# Shaping an antibody to the surface of MraZ

On the transcriptional regulator MraZ from Mycoplasma genitalium, this antibody Fv covers a helix bearing acidic and aromatic side chains, a largely hydrophobic stretch of strand, and the polar loops alongside. Nothing here is measured in an assay: the structures and all effects on binding are a model's predictions.

Target sequence: MLLGTFNLTLDNKNRISLPAKLRSFFDSSIVINRGFENCLEIRKPADFESYFQTFNNFPNTQKDTRTLKRLIFANANLVELDSANRILIPNNLISDAKLDKEIVLIGQFDHLEVWDKVQYEQYLASSESLETVAERMKDAK

Starting antibody: VH: QVQLVQSGAEVKKPGSSVKVSCKASGYASTDFYFSWVRQAPGQGLEWIGGIDNKNGKTNYNAKFQGRVTITVDKSTTTAYMELSSLRSEDTAVYFCARAVKFTYSLVPTVWGQGTTVTVSS VL: DIQMTQSPSSLSASVGDRVTITCKASQSIDDDIAWYQQKPGKAPKFLIYANYLKRSGVPDRFSGSGSGTDFTLTISSLQPEDFATYFCQQVYSTPYTFGQGTKLEIK

In silico complex, binder last:
């Protein structure tokens, strides 16, 4: 179970170090893909396959289904962690998430989100309160 | 940095055995699958079998069952493939690979440099 | 055993060409196919699993497609470094069989 918020630095070779608290969750390989709101997502390979399978319930004949699959999966990459538990982030994903030097890594139970720190702070500043979002989700039946 | 290093080339006589080693290094975790694949000169790739490093469970291609033994030394993260009763058609390059486990699939993603085994009288 | 029939066995092409390589399984393997590139004297190099998952560093010009029994690897604009032999592999059930390979040569 992946929990917590971690402030990291992207090094000059586009690598981030996986925090020690999270290392036992992962093997030597991860899958990284584009997420929503221009973050990136990191999963174990088997968890990524399970995530992919959740999209098999949507008809491929719908344009929005095909578009969503292309946006998420066309940029999915298998990455080997090095012995120092560093993740090399592919250049196209650096661009997609607008990653600069300072990175925020967020545990989301079964995956991690990777954000540019400035983009994440802007996202939070524009977001509704926890109470407002929770009330809307309760009413959406 | 992440790599599989195999033992050196071997020249063998028919009827003998060969044991090829494959040491994994530079990995963050030691829990993964080894696969063994061979390639005869000018030929395609043939899956021999594999072993789960964590629990020692093996799977073999039935073509090699009874002649092949795959083992692992978990303490050194080294896999071994032993092929017995060698014949001239066993002349090939033998590769080990680390496989990534998906829900129902094992995908060889990192390969060793290969070990040439020549069987001749 | 699931047979993987790969075609063509060899192909001559020029830099900038679009190339397609096909692989046909003797029974459905869902999307459980892997593609590899092999240069002479070297080990195979993993490219793509299940059409969508690429090894980090694989260029965008490489793409996979297909499902069930019919699969295709496409290289949209050949580069000099792409001249190699390409293999498919089914990873659906043991033994994990390979196609016979496609040798891609410079014209």

Antibody residues are marked HC (heavy chain) or LC (light chain), and unmarked residues belong to MraZ. Numbering runs sequentially along each chain and follows no antibody scheme. Each mutant is made from, and compared with, the best design so far, called the baseline.

## The acidic residues D27, E49 and E80

Q: HC Y27 rests against S28, while HC T109 touches L78 and hydrogen-bonds to E80. What does HC Y27S + HC T109D do?

A: It is predicted to impair binding severely. The model cannot place the antibody reliably, so there are no new contacts to read. An aspartate beside E80 may be repelled, though losing the tyrosine could also matter.

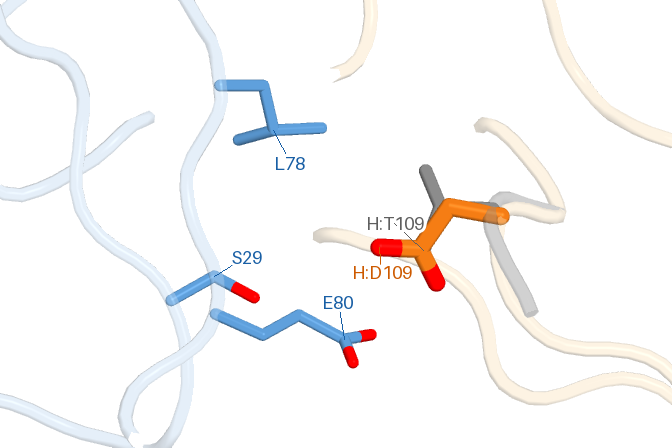
HC T109D is shown near S29, L78 and E80, with the old side chain gray, the new one orange and target residues blue. Throughout, dashed lines are the polar contacts of just the one model drawn; some don't hold up in repeat predictions, and the text doesn't count them.

Q: HC D31 grazes D27, and LC D32 lies near the similarly charged E49. How does HC D31S + LC D32Y fare?

A: This mutant is predicted to improve binding and becomes the baseline. The serine only brushes D27, as the tyrosine does E49, so the benefit probably comes from removing negative charge near an acidic surface. Neither substitution can be credited alone.

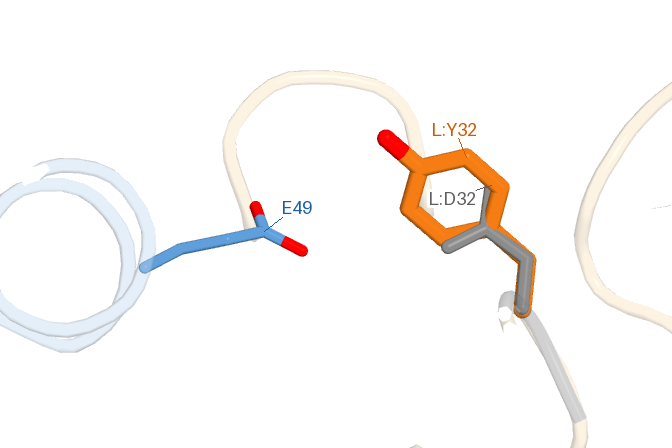
LC D32Y is shown with target E49.

Q: HC A28 skims D82, S83 and N85, and HC F102 lies against P45 and E49. What follows from HC A28H + HC F102W?

A: The pair is predicted to be harmless, with no gain, and is not kept. The histidine hydrogen-bonds to N85 and the backbone of R23 and F26, while the tryptophan also reaches V31 and L78. Losses elsewhere, including HC T109 against L78, may offset these additions.

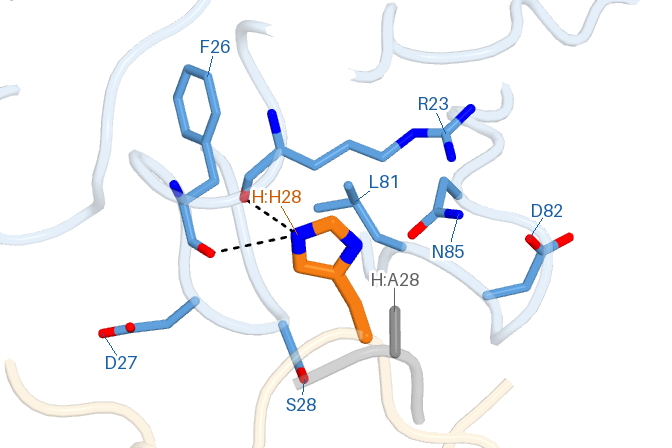
HC A28H is shown among target R23, F26, S28, L81 and N85.

Q: HC S31 lightly touches D27, and the framework residue LC Y49 hydrogen-bonds to E49. What about HC S31A + LC Y49L?

A: Predicted binding is about the same, and the baseline stays. The alanine settles against D27, while the leucine makes no lasting contact. The tyrosine's hydrogen bond appears dispensable here, perhaps because HC T103 also holds E49.

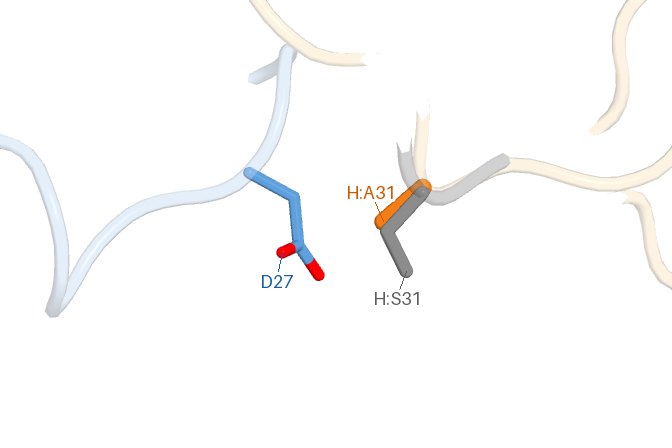
HC S31A is shown beside target D27.

## The helix from P45 to F52 and its surroundings

Q: HC S31 sits at the edge of D27, and LC Y52 packs against F48 and F52. What is the effect of HC S31K + LC Y52D?

A: It is predicted to be harmful. The lysine gains a salt bridge to D27 and a hydrogen bond to the S24 backbone, but the aspartate loses F48 and retains only F52. Putting a charge against this aromatic patch probably costs more than the salt bridge returns.

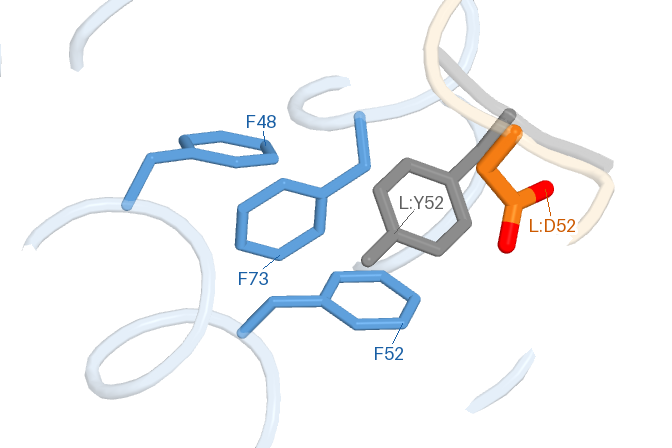
LC Y52D is shown with target F48, F52 and F73.

Q: LC Y32 brushes E49, and LC T94 has no stable contact with MraZ. What happens with LC Y32R + LC T94S?

A: The mutant is predicted to be harmless but is not adopted. Neither new residue engages the target steadily, and LC Y52 slips off F48. Since tyrosine and arginine fare alike, LC position 32 may mainly need to avoid a negative charge.

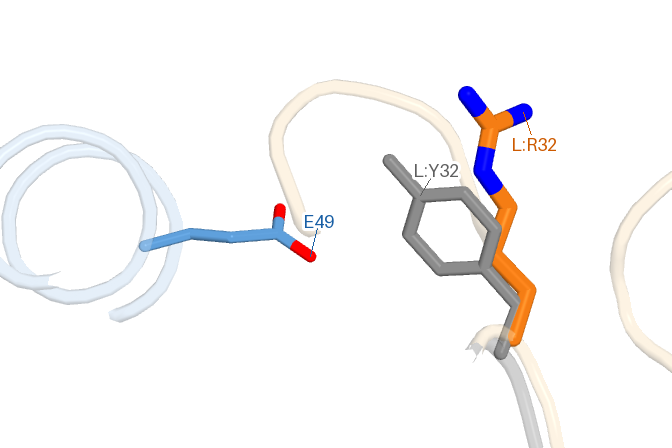
LC Y32R is shown with target E49.

Q: In CDR-H3, HC V100 contacts S29, P45 and L78, and HC F102 contacts P45 and E49. How does HC V100I + HC F102L compare?

A: The model predicts little change in binding, so the baseline stands. The isoleucine keeps P45 and L78, and the leucine keeps P45. This patch seems to accept hydrophobic side chains of several shapes.

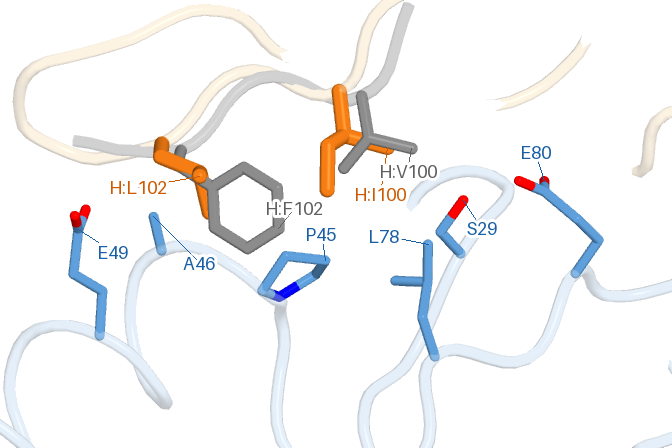
HC V100I + HC F102L is shown with target S29, P45, E49 and L78.

Q: HC Y104 just reaches E49, while LC N51 makes no consistent contact. What does HC Y104H + LC N51H bring?

A: It is predicted to be helpful, and both substitutions enter the baseline. LC H51 now packs against F52, LC Y49 adds packing against E49, and HC H104 still only grazes E49. Fuller coverage of the helix is a plausible reason, although the two substitutions are not tested separately.

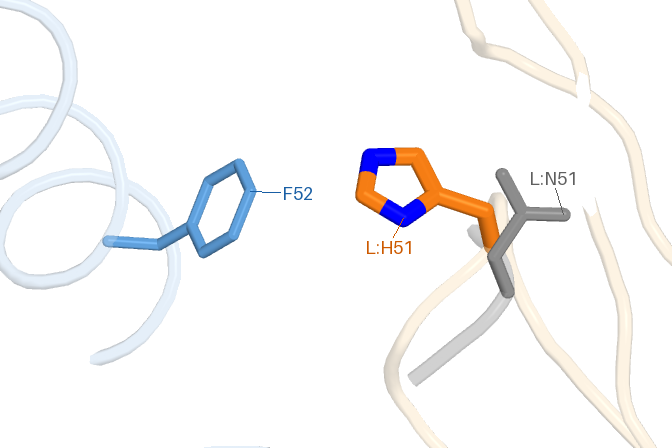
LC N51H is shown beside target F52.

## The strand from N77 to E80 and its neighbours

Q: HC T103 hydrogen-bonds to E49 through both backbone and side chain, and LC R55 skims N77 and L78. What comes of HC T103S + LC R55Q?

A: This pair is predicted to impair binding. The serine keeps both bonds and the glutamine remains peripheral, so their own contacts do not explain the result. Elsewhere, HC R98 loses a hydrogen bond to S28 and HC T109 leaves L78, which may reflect a less favorable fit.

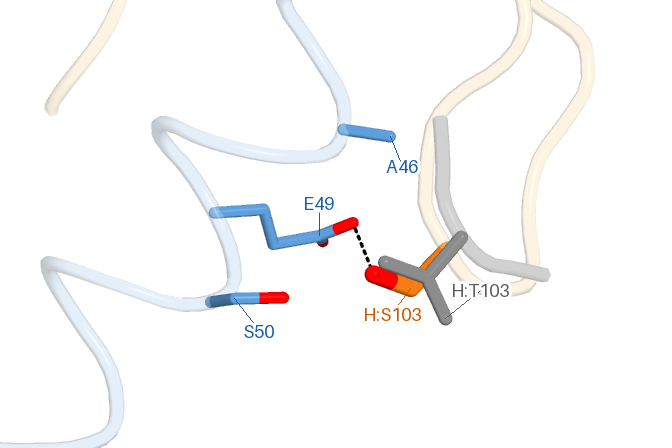
HC T103S is shown with target A46, E49 and S50.

Q: HC T109 touches L78 and hydrogen-bonds to E80, while LC S56 touches V79 and pairs backbone to backbone with L78. How does HC T109L + LC S56I fare?

A: The mutant is predicted to improve binding and is carried forward as the baseline. The leucine gives up the hydrogen bond and packs against L78 and E80. The isoleucine keeps the backbone pairing and spreads over N77, V79, L88 and P90. Hydrogen bonds also appear from HC S31 to D27 and from the LC K54 backbone to N77. Burying more nonpolar surface at one or both sites probably helps.

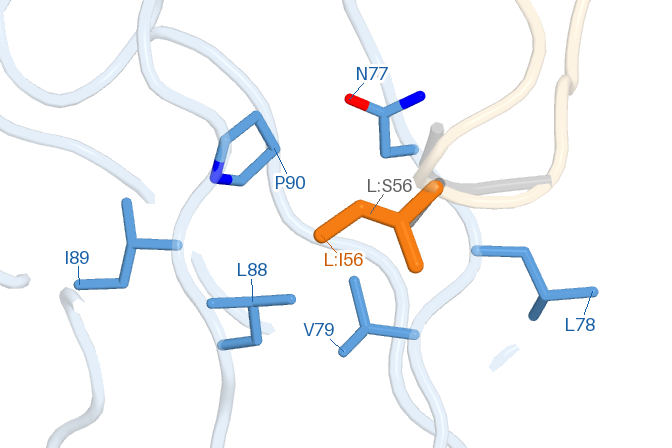
LC S56I is shown with target N77, L78, V79, L88 and P90.

Q: HC S31 now hydrogen-bonds to D27, and LC I56 covers N77, V79, L88 and P90. What does HC S31R + LC I56F do?

A: It is predicted to be harmless, without displacing the baseline. Phenylalanine covers the same residues as isoleucine, suggesting room for a larger group. The arginine merely brushes D27 and S28, and the salt bridge from HC R98 to E80 is lost.

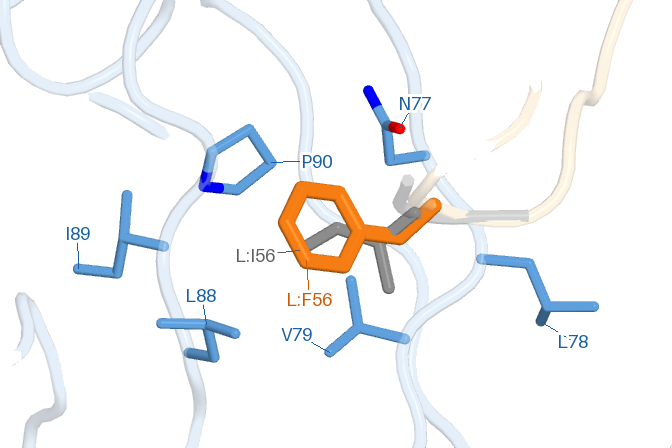
LC I56F is shown with target N77, V79, L88 and P90.

Q: With HC T103 bonded to E49 and LC I56 lying across the patch around V79, what is the result of HC T103S + LC I56S?

A: The combination is predicted to be harmful. HC S103 keeps its bonds to E49, while LC S56 keeps the backbone pairing but loses L88 and P90. Reduced packing may contribute. However, HC T103S now appears in two unfavorable mutants, hinting that threonine's methyl group helps shape the loop.

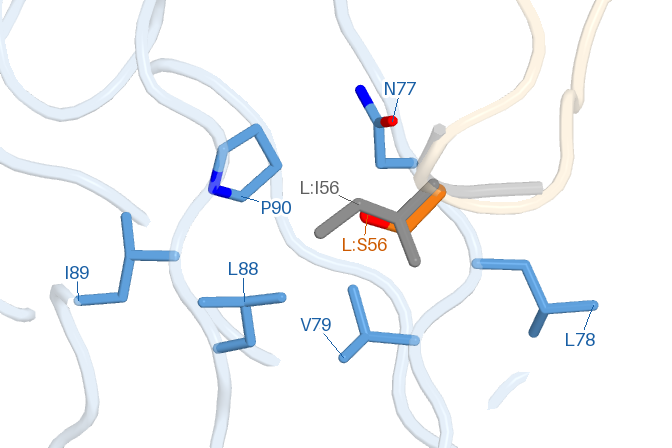
LC I56S is shown with target L78, V79, L88 and P90.

## E49 and the aromatic patch beside it

Q: HC F102 rests on P45 and E49, next to the hydrogen bonds from HC T103 to E49. What happens with HC F102I + HC T103R?

A: It is predicted to impair binding greatly. The arginine forms a salt bridge with E49, but both of threonine's hydrogen bonds disappear. The isoleucine loses P45, and HC V100 leaves L78. Opposite charge apparently cannot replace the close fit of this loop, though either substitution could be responsible.

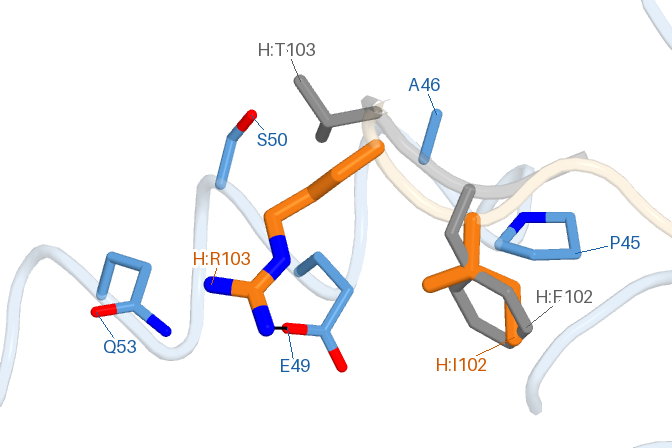
HC F102I + HC T103R is shown with target P45, A46, E49, S50 and Q53.

Q: LC Y49 both touches and hydrogen-bonds to E49, and LC Y52 meets F48 and F52. What about LC Y49G + LC Y52W?

A: These substitutions are predicted to be harmful together. Glycine makes no stable contact, and tryptophan reaches F52 but misses F48. Because leucine is tolerated at LC position 49, the cause may be the complete loss of a side chain there, a poor fit of the larger ring, or both.

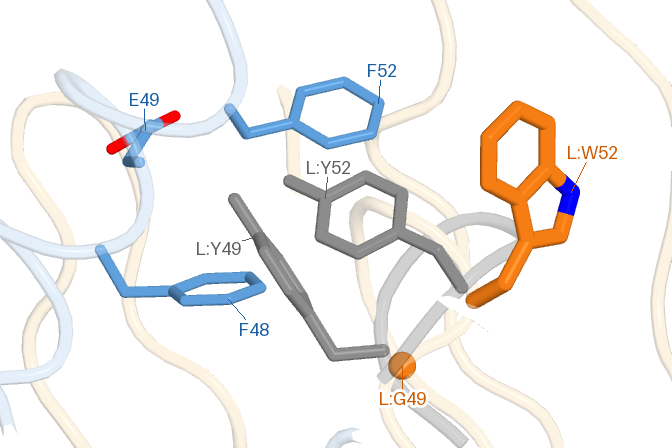
LC Y49G + LC Y52W is shown with target F48, E49 and F52.

Q: HC K101 grazes P45 and A46, while LC Y52 spans F48 and F52. How does HC K101L + LC Y52L turn out?

A: The mutant is predicted to be very harmful. HC L101 stays marginal, LC L52 keeps only F52, and LC H51 loses its own contact with F52. Poorer coverage of the aromatic patch is a likely factor, and the lysine may have a role that its contacts do not reveal.

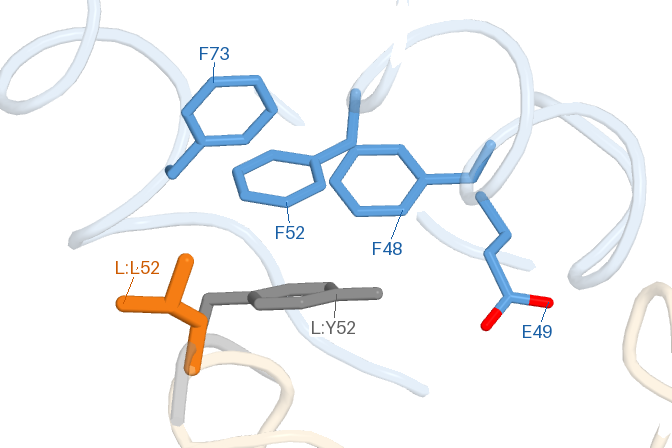
LC Y52L is shown with target F48, E49, F52 and F73.

## The D27 loop and the surface under CDR-L2

Q: HC S31 hydrogen-bonds to D27, and LC I56 contacts N77, V79, L88 and P90. What follows from HC S31N + LC I56S?

A: Predicted binding hardly moves, and the baseline is retained. The asparagine only skims D27, while the serine keeps V79 and the backbone bond to L78. Isoleucine's wider packing therefore seems optional. This points, without proof, to HC T109L in the earlier gain and to HC T103S in the earlier losses.

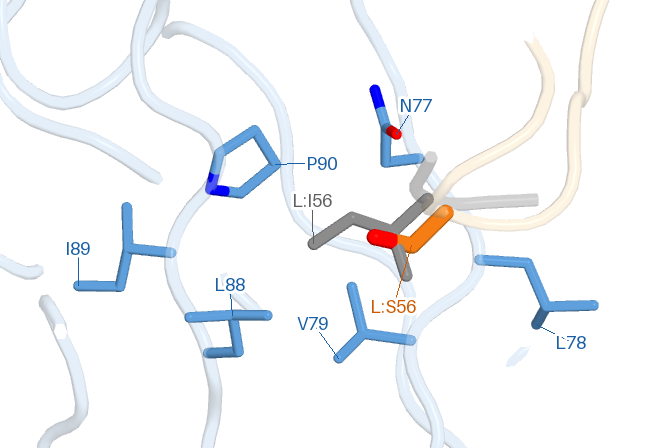
LC I56S is shown near target N77, L78, V79, L88 and P90.

Q: LC Y52 lies against F48 and F52, and LC K54 uses its backbone to bond with N77 and L78. What is the effect of LC Y52L + LC K54S?

A: It is predicted to impair binding. The serine preserves both backbone bonds. The leucine trades F48 for F73, and LC H51 again comes away from F52, so losing the tyrosine is the likelier cause.

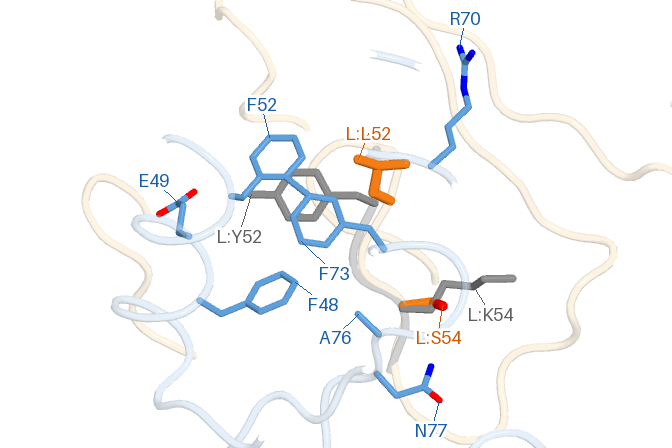
LC Y52L + LC K54S is shown with target F48, F52, F73 and N77.

Q: HC S29 hydrogen-bonds to the D27 backbone, and the LC K54 backbone holds N77 and L78. How does HC S29Y + LC K54S compare?

A: The pair is predicted to be harmless, and the baseline is unchanged. The tyrosine finds no steady partner, but HC T30 takes over the bond to D27. LC S54 again keeps its backbone bonds, which supports the idea that LC Y52L is the costly half of the preceding mutant.

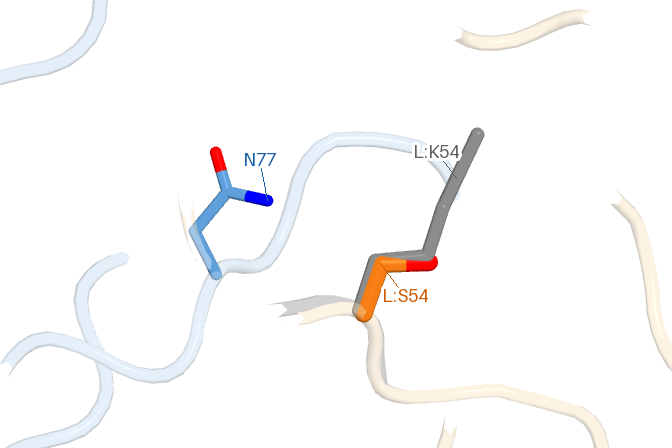
LC K54S is shown beside target N77.

## The interface as a whole

The best design carries HC D31S + HC Y104H + HC T109L + LC D32Y + LC N51H + LC S56I. It is predicted to improve binding greatly over the starting antibody, with moderate confidence in the modelled interface.

Final antibody: VH: QVQLVQSGAEVKKPGSSVKVSCKASGYASTSFYFSWVRQAPGQGLEWIGGIDNKNGKTNYNAKFQGRVTITVDKSTTTAYMELSSLRSEDTAVYFCARAVKFTHSLVPLVWGQGTTVTVSS VL: DIQMTQSPSSLSASVGDRVTITCKASQSIDDYIAWYQQKPGKAPKFLIYAHYLKRIGVPDRFSGSGSGTDFTLTISSLQPEDFATYFCQQVYSTPYTFGQGTKLEIK

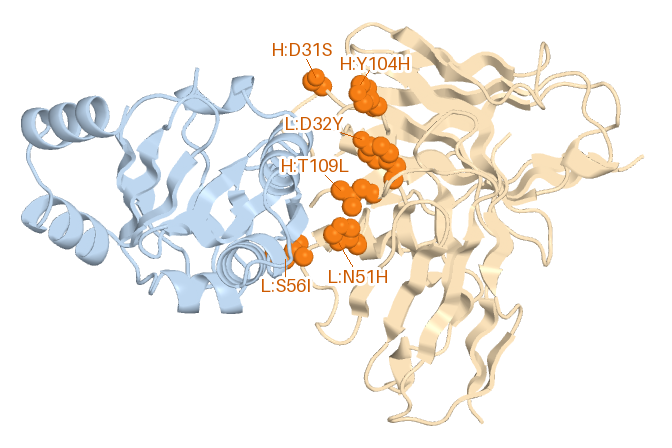
The final complex is shown with MraZ pale blue, the antibody pale orange and the side chains that differ from the start as orange spheres.

The predictions favor an interface carried by CDR-H3 and CDR-L2. On the helix, they favor threonine at HC 103 to hydrogen-bond with E49, hydrophobic side chains at HC 100 and HC 102 over P45, and tyrosine at LC 52 against F48 and F52, with LC H51 alongside. Every mutant replacing LC Y52 is predicted to impair binding, although each includes a second substitution. The F48 contact alone is unlikely to explain this, since one harmless mutant also loses it.

Along the strand, the favored design places leucines at HC 109 and LC 53 against L78, and uses the backbone of LC 54 and LC 56 for hydrogen bonds. The side chains at those last two positions can vary, as can HC 29 and HC 31 by the D27 loop.

The predictions argue against acidic residues facing D27, E49 or E80, against charge on the aromatic patch, and against giving up a close fit for a new salt bridge.